# Fitting an antibody to a putative phage protein

An arginine stands out on this putative phage protein from Hyphomicrobiales: a positive charge on a helix, in a site otherwise rich in acidic and hydrophobic residues. The binder, an antibody Fv, meets it with its heavy chain.

Target sequence: MSAVTLALAKAHMNIDGTADDELIQLYIDAAETFVGNYIGKPLADLDPMPDDLKLAVLKLVAFYYEQREAVAFGITMQIAPYGVTSIANSYRENWFGEDGE

Starting design: VH: QVQLVQSGAEVKKPGASVKVSCKASGYTFTLFFIHWVRQAPGQGLEWMGYIDPRKGRTKYHQNFKDRVTMTRDTSISTAYMELSRLRSDDTAVYYCARESLEAPFLWPFEYWGQGTTVTVSS VL: DIVMSQSPSSLSASVGDRVTITCKSSQSLYFDYFDINLLAWYQQKPGKSPKLLIYWASTRASGVPDRFSGSGSGTDFTLTISSLQPEDFATYYCQQSYSGVTFGQGTKLEIK

A model of the two together, with the target as the first chain:
């Protein structure tokens, strides 16, 4: 199901402990769902998942994790990190009406 | 299935405090922020703040920050909102709400408690 | 705080009517990272808690009938009920979550 493992996500975020494991797994699931919906195909259907889509998922997980800490300290969510939808765009199902028509 | 069940109605005098509980079930309590929103009779919705139950950290709207305390007890999956120095205009229904999985930190509130009526009268 | 202004404050309509409710924010709610607007719509019936109808301006929440739709971007948003049913008479609120949380003042939809 998840091509992005908990271990990989923790490595990407440089996290050593296990205290946030269930939270990080939640964010992996949310990120894979978002990217799958964005491209029009569940990521579980990709075998293997391309490495740039894995990176898009990892970026989104890191964004969710970072934003939780910022929000917990009272900082509102106004940071727009690069790259998730730009990576995902190249994998979208061919259907018209996405934009500019 | 996600449920948020709140404590029962309260009648208080001005100057007292009230503590409303919100017991969560159907999910891992520490994963999602709990927000508190109130509604005075015939009025709209007013956001009061939130708690991150994982770390116990809170943010309060400026209108409440000197009178409200939000806490939780993770052992019983319960969040609390306490409002002190009550005034008659604190009469309202108080709701807890949970953030949505599909939209972390983007805060549509998919799950709401049933509400707790607090009446402040002399 | 971002100010959310709803229009109208109340409105009367008949079953079967098409109804539109508008919501304006004091600043843009567009969050370009996800290409979404951080605007939600809720329905509230007397004595009940709010029910989420629409989030991200245009996405229907689970179990919400097709007659409810949301549109708009930036600062201007619309909730549309395409064919009003008896159970739709309620108060409707918009909500921003771009910076903190604020709600519009509400729009009461009554039977004509």
């Amino acid at each position: 199901m998840s091509a992005v493992t908990l271990a990989l996500a923790k490595a990407h975020m440089n996290i050593d402990g296990t205290a946030d494991d269930e939270l990080i797994q939640l964010y992996i699931d949310a990120a894979e769902t978002f990217v799958g919906n964005y491209i029009g195909k569940p990521l579980a259907d990709l075998d293997p998942m391309p490495d740039d889509l894995k990176l898009a998922v990892l970026k989104l997980v890191a964004f969710y994790y970072e934003q939780r800490e910022a929000v917990a300290f009272g900082i509102t969510m106004q940071i727009a990190p690069y790259g998730v939808t730009s990576i995902a765009n190249s994998y979208r199902e061919n259907w018209f009406g996405e934009d500019g028509e | 299935q996600v449920q948020l069940v709140q404590s029962g109605a309260e009648v208080k005098k001005p100057g007292a405090s009230v503590k409303v509980s919100c017991k969560a079930s159907g999910y891992t309590f520490t994963l999602f922020f709990i927000h508190w929103v109130r509604q005075a009779p015939g009025q709209g919705l007013e956001w009061m703040g939130y708690i991150d139950p994982r770390k116990g950290r809170t943010k309060y709207h400026q209108n409440f920050k000197d009178r409200v305390t939000m806490t939780r007890d993770t052992s019983i999956s319960t969040a609390y909102m306490e409002l002190s120095r009550l005034r008659s205009d604190d009469t309202a229904v108080y709701y807890c709400a949970r953030e949505s999985l599909e939209a972390p930190f983007l805060w549509p509130f998919e799950y709401w408690g049933q509400g707790t009526t607090v009446t402040v009268s002399s | 705080d971002i100010v959310m202004s709803q229009s109208p404050s109340s409105l009367s309509a008949s079953v079967g009517d098409r109804v539109t409710i508008t919501c304006k924010s004091s600043q843009s709610l567009y969050f370009d990272y996800f290409d979404i607007n951080l605007l939600a719509w809720y329905q509230q019936k007397p004595g009940k808690s709010p029910k989420l109808l629409i989030y991200w301006a245009s996405t229907r929440a689970s179990g919400v009938p097709d007659r409810f739709s949301g549109s708009g971007s930036g600062t201007d948003f619309t909730l549309t009920i395409s064919s009003l049913q008896p159970e739709d008479f309620a108060t409707y609120y918009c909500q921003q979550s771009y910076s903190g949380v604020t709600f519009g003042q509400g729009t009461k939809l009554e039977i004509k």

The structures and effects on binding described here all come from computational prediction, so they are plausible estimates rather than measurements. Numbering is sequential along each chain. Binder residues are labelled heavy or light, and the incumbent is the best design so far.

At the start, that arginine, target R68, forms a salt bridge with heavy D52. Heavy CDR3 lies against target Y27 and Y64, while light CDR1 reaches target F34, L60 and F63.

## 1. Light V101I

Light V101I ranks about level with the starting design, which stays. Neither valine nor the larger isoleucine keeps a steady hold on the target from this CDR3 position, so the extra carbon probably has little to contribute.

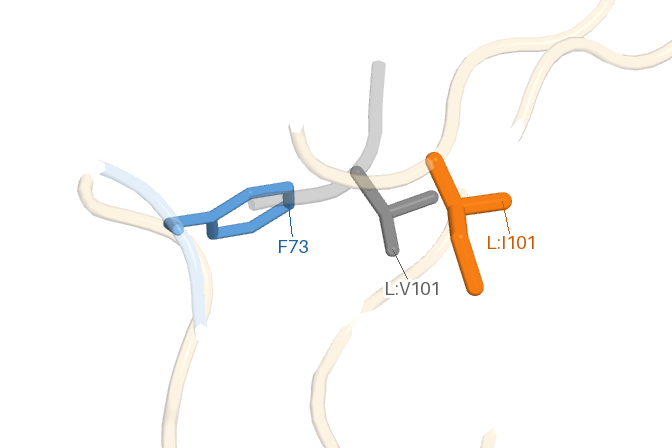
Light V101I near target F73, with the old side chain gray, the new one orange and the target blue. These views use one predicted model apiece and draw its polar contacts as dashes; some don't hold up in repeat predictions, and the text doesn't count them.

## 2. Heavy R54E

Heavy R54E is a predicted loss. The CDR2 arginine pairs with target D20 and rests against L23. Glutamate would plausibly repel that aspartate, but the variant has no reliable modelled pose in which to check.

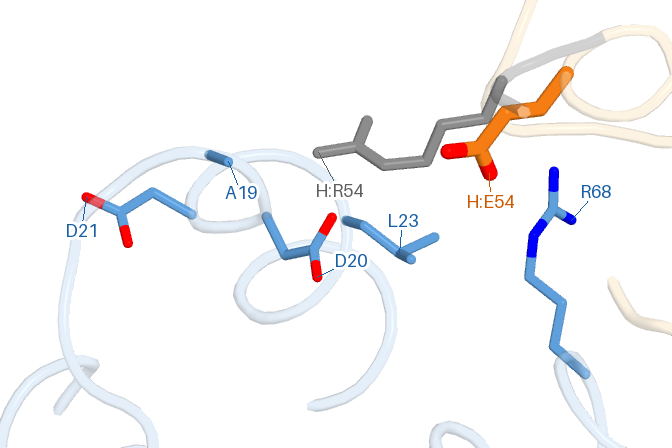
Heavy R54E with target D20, L23 and R68.

## 3. Light F34L

Light F34L ranks better and becomes the incumbent. The CDR1 phenylalanine touches target F34, L60, F63 and Y64, while leucine keeps only target F34 and L60. A smaller, more flexible side chain may settle more comfortably against these helical residues.

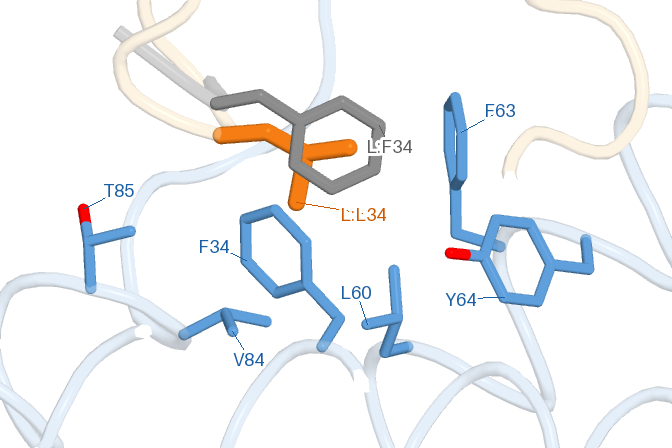
Light F34L among target F34, L60, F63 and Y64.

## 4. Heavy F105G

Heavy F105G outperforms the incumbent in silico and is kept. The CDR3 ring lies against target Y27, Y64, Q67 and R68, whereas glycine only grazes Q67. Elsewhere, heavy Y50 and R57 gain hydrogen bonds to the target backbone, and heavy W47 meets target F73. Removing an awkward ring may let the heavy chain seat differently.

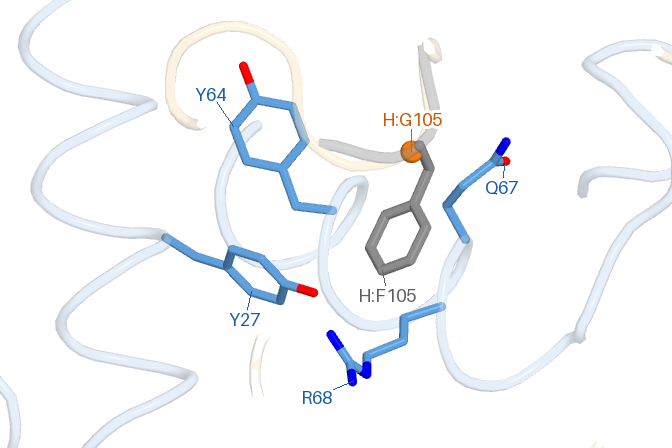
Heavy F105G with target Y27, Y64, Q67 and R68.

## 5. Light L34F

Restoring phenylalanine with light L34F brings a large predicted loss. The ring regains target F63 and Y64, but heavy W47 loses target F73 and heavy Y50 loses its bond to target A72. Local bulk seems to compromise the wider fit, and leucine stays.

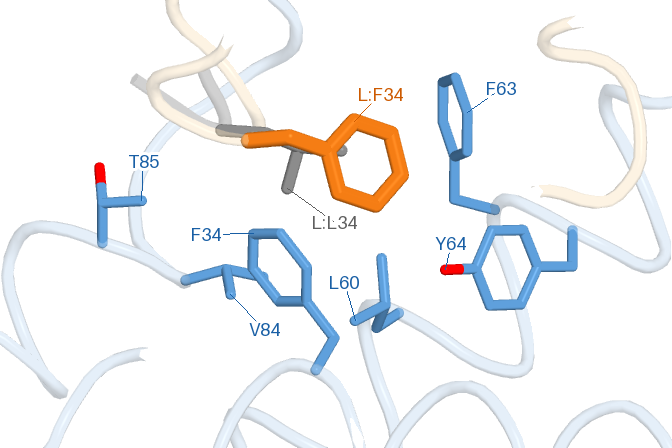
Light L34F beside target F34, L60, F63 and Y64.

## 6. Light F31I and light L34F

Together, light F31I and L34F rank far worse. Light position 31 gives up target F63 and I75 for a glancing touch on G74, light position 34 trades target V84 for F63, and the binder shifts. This variant alone cannot divide the blame.

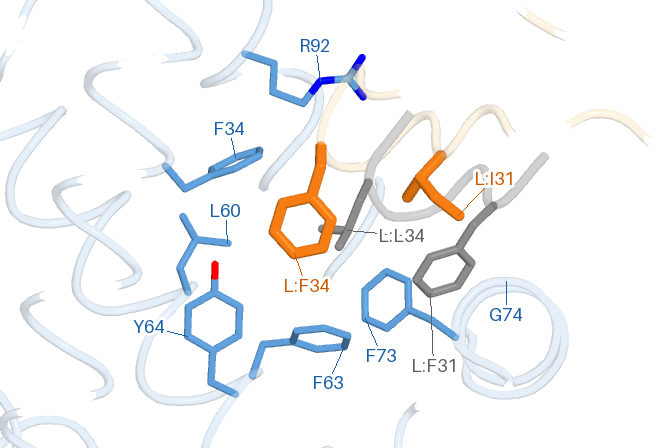
Light F31I and L34F with target F34, L60, F63 and G74.

## 7. Light F31I

On its own, light F31I also underperforms by a wide margin in silico. Phenylalanine reaches target F63 and I75, while isoleucine finds no lasting contact. Being hydrophobic is apparently not enough here: the ring's reach and flat face seem to matter. The incumbent keeps it.

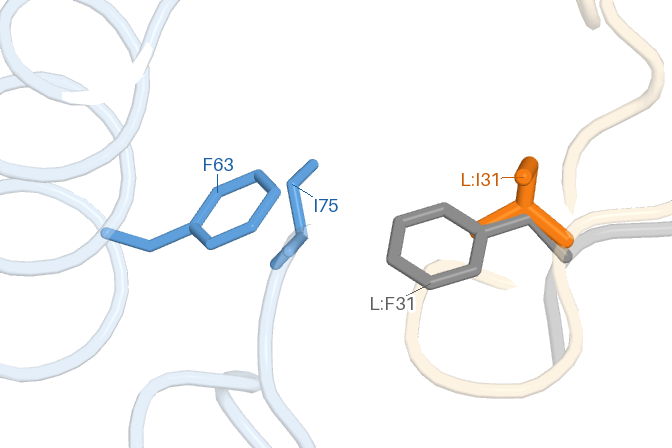
Light F31I with target F63 and I75.

## 8. Light D35G

Light D35G ranks worse. The CDR1 aspartate sits against target Y38 and hydrogen-bonds to it, whereas glycine merely brushes target T85. The binder also moves, which suggests that this polar contact helps position it, though a looser loop could contribute.

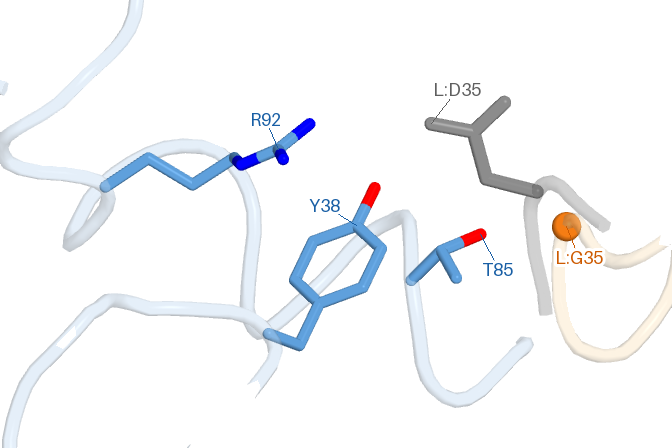
Light D35G near target Y38, T85 and R92.

## 9. Light G100V

Light G100V leaves the ranking essentially unchanged and is not kept. The CDR3 glycine skims target F73 and G74, and valine makes no steady contact, so its added hydrophobic surface appears to go unused.

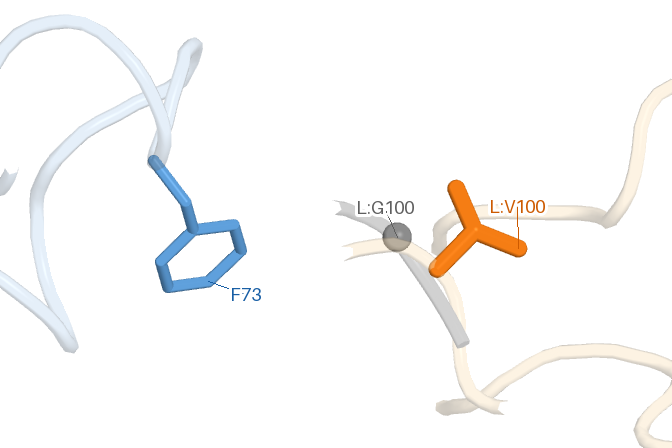
Light G100V near target F73.

## 10. Light W56F

Light W56F roughly ties with the incumbent, which stays. Both tryptophan and phenylalanine lean on target F34 from CDR2, suggesting that the smaller ring is enough for this aromatic contact.

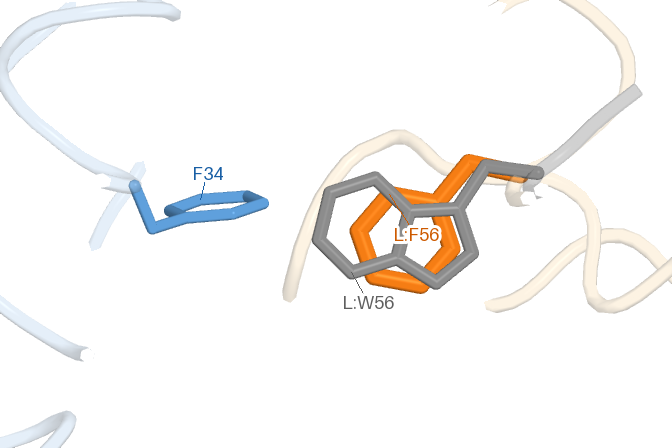
Light W56F beside target F34.

## 11. Heavy L101V

Heavy L101V makes no clear predicted difference, so leucine remains. Shortening this CDR3 side chain turns packing against target L26 into faint contact with L26 and A30. Close packing here may be dispensable, perhaps because heavy CDR1 also covers target L26.

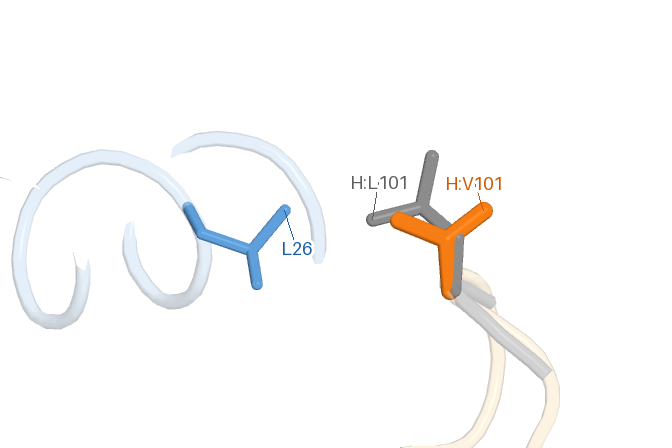
Heavy L101V beside target L26.

## 12. Heavy R54W

Heavy R54W ranks far worse. In the incumbent, arginine forms salt bridges with target D20 and E69. Tryptophan lies against target D20 and L23 without offering a charge, and the pose shifts. Taken with the glutamate variant, this points to a preference for positive charge.

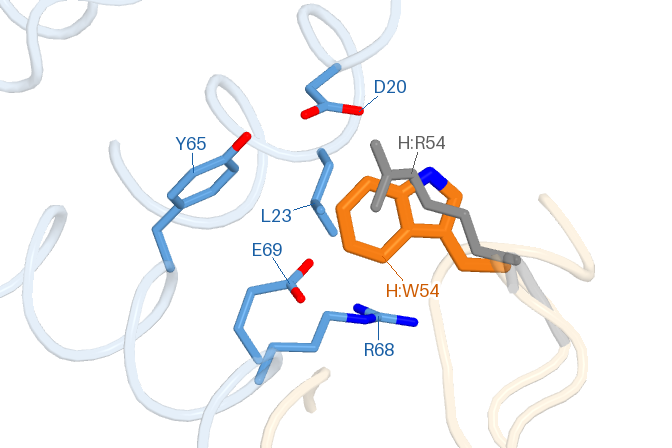
Heavy R54W with target D20, L23 and E69.

## 13. Heavy L31N and light Y33F

Heavy L31N with light Y33F gives a predicted loss, and neither is kept. Asparagine preserves the backbone hydrogen bond to target R68 but stops touching E22. Phenylalanine exchanges target Y82 for G83 and adds a backbone bond to V84. Light-chain contacts with target Y38 and I75 also thin out. Either change could be responsible.

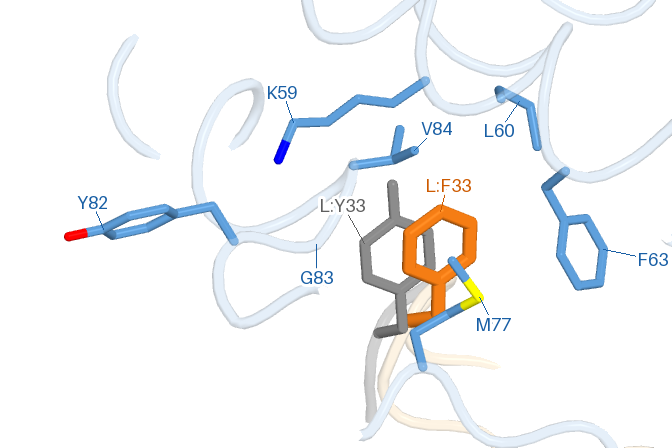
Light Y33F with target F63, Y82, G83 and V84.

## 14. Heavy G105I

Heavy G105I is a predicted gain and is carried forward. Where glycine hardly reaches target Q67, isoleucine nestles against Y64, Q67 and R68. Since glycine earlier outranks phenylalanine, shape is the likely issue: this spot seems to welcome a compact aliphatic group more than a broad ring.

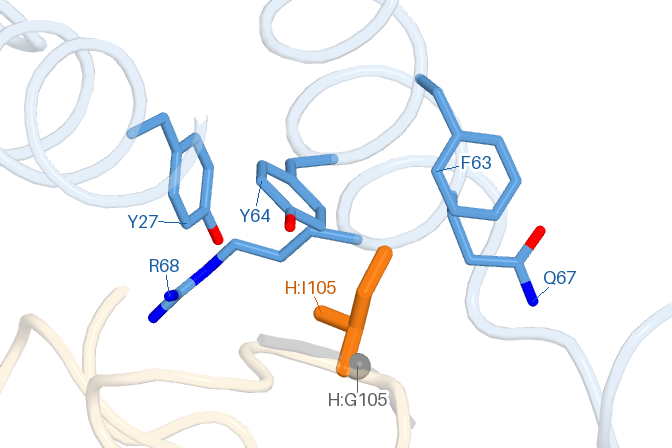
Heavy G105I among target Y64, Q67 and R68.

## 15. Heavy F32L and light Y33V

Heavy F32L with light Y33V ranks better, and both join the incumbent. Leucine retains the contact with target L26. Valine leaves the tyrosine's partners, target F63, I79, G83 and V84, for the loop residues A80, P81 and Y82, keeping its backbone bond to T85. Heavy R57 also gains a salt bridge with target E69. Neither change is tested alone, so the credit belongs to the pair.

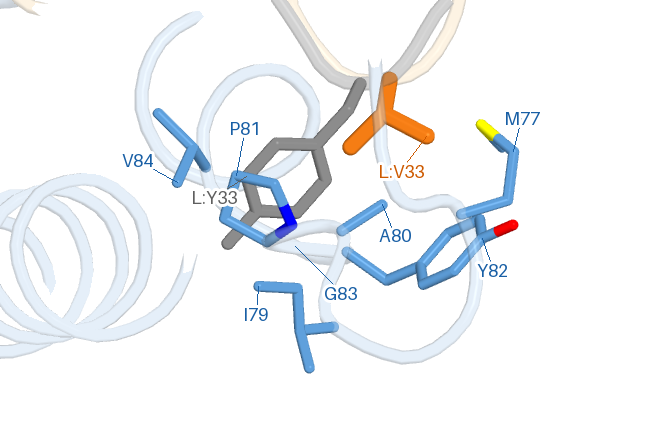
Light Y33V with target A80, P81, Y82 and V84.

## 16. Heavy F33W

Heavy F33W underperforms in silico, so phenylalanine stays. Tryptophan keeps this CDR1 position against target R68 and adds V71. These contacts do not explain the loss.

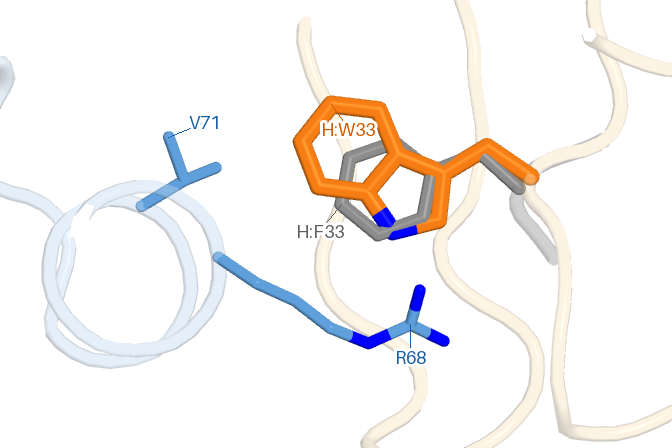
Heavy F33W beside target R68 and V71.

## What this target wants

The best design overall is variant 15, which carries heavy F32L and F105I with light Y33V and F34L. It ranks far better than the start, and its interface is predicted with confidence.

Final design: VH: QVQLVQSGAEVKKPGASVKVSCKASGYTFTLLFIHWVRQAPGQGLEWMGYIDPRKGRTKYHQNFKDRVTMTRDTSISTAYMELSRLRSDDTAVYYCARESLEAPILWPFEYWGQGTTVTVSS VL: DIVMSQSPSSLSASVGDRVTITCKSSQSLYFDVLDINLLAWYQQKPGKSPKLLIYWASTRASGVPDRFSGSGSGTDFTLTISSLQPEDFATYYCQQSYSGVTFGQGTKLEIK

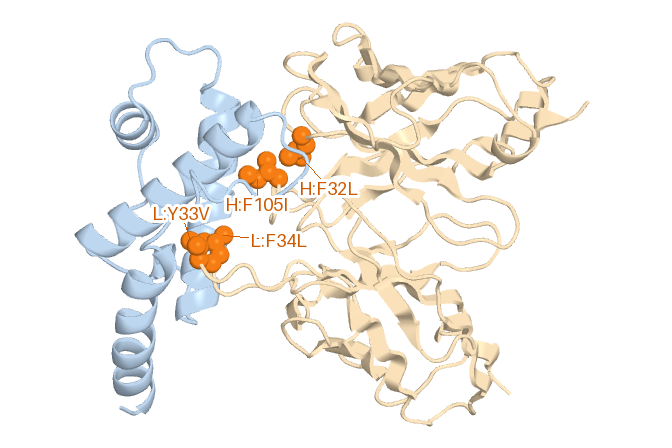
The final complex, with the target pale blue, the binder pale orange and side chains that differ from the start as orange spheres.

On the heavy chain, the predictions favor complementary charges: heavy D52 facing target R68, heavy R54 facing target D20, and heavy K55 and R57 facing target E69. Beside these, heavy L31, L32 and P104 cover the helical surface, and heavy position 105 does best with isoleucine among the residues tried.

On the light chain, they favor phenylalanine at light 31 against target F63 and I75, leucine at light 34 against target F34 and L60, and aspartate at light 35 to hydrogen-bond with target Y38. Valine at light 33 has support only in combination with leucine at heavy 32. Light 56, 100 and 101 and heavy 101 tolerate the changes tried.

The predictions argue against removing the charge at heavy 54, the ring at light 31 or the side chain at light 35. They also disfavor phenylalanine at light 34 or heavy 105, and tryptophan at heavy 33. At those positions, a bigger ring touches more of the target yet ranks worse.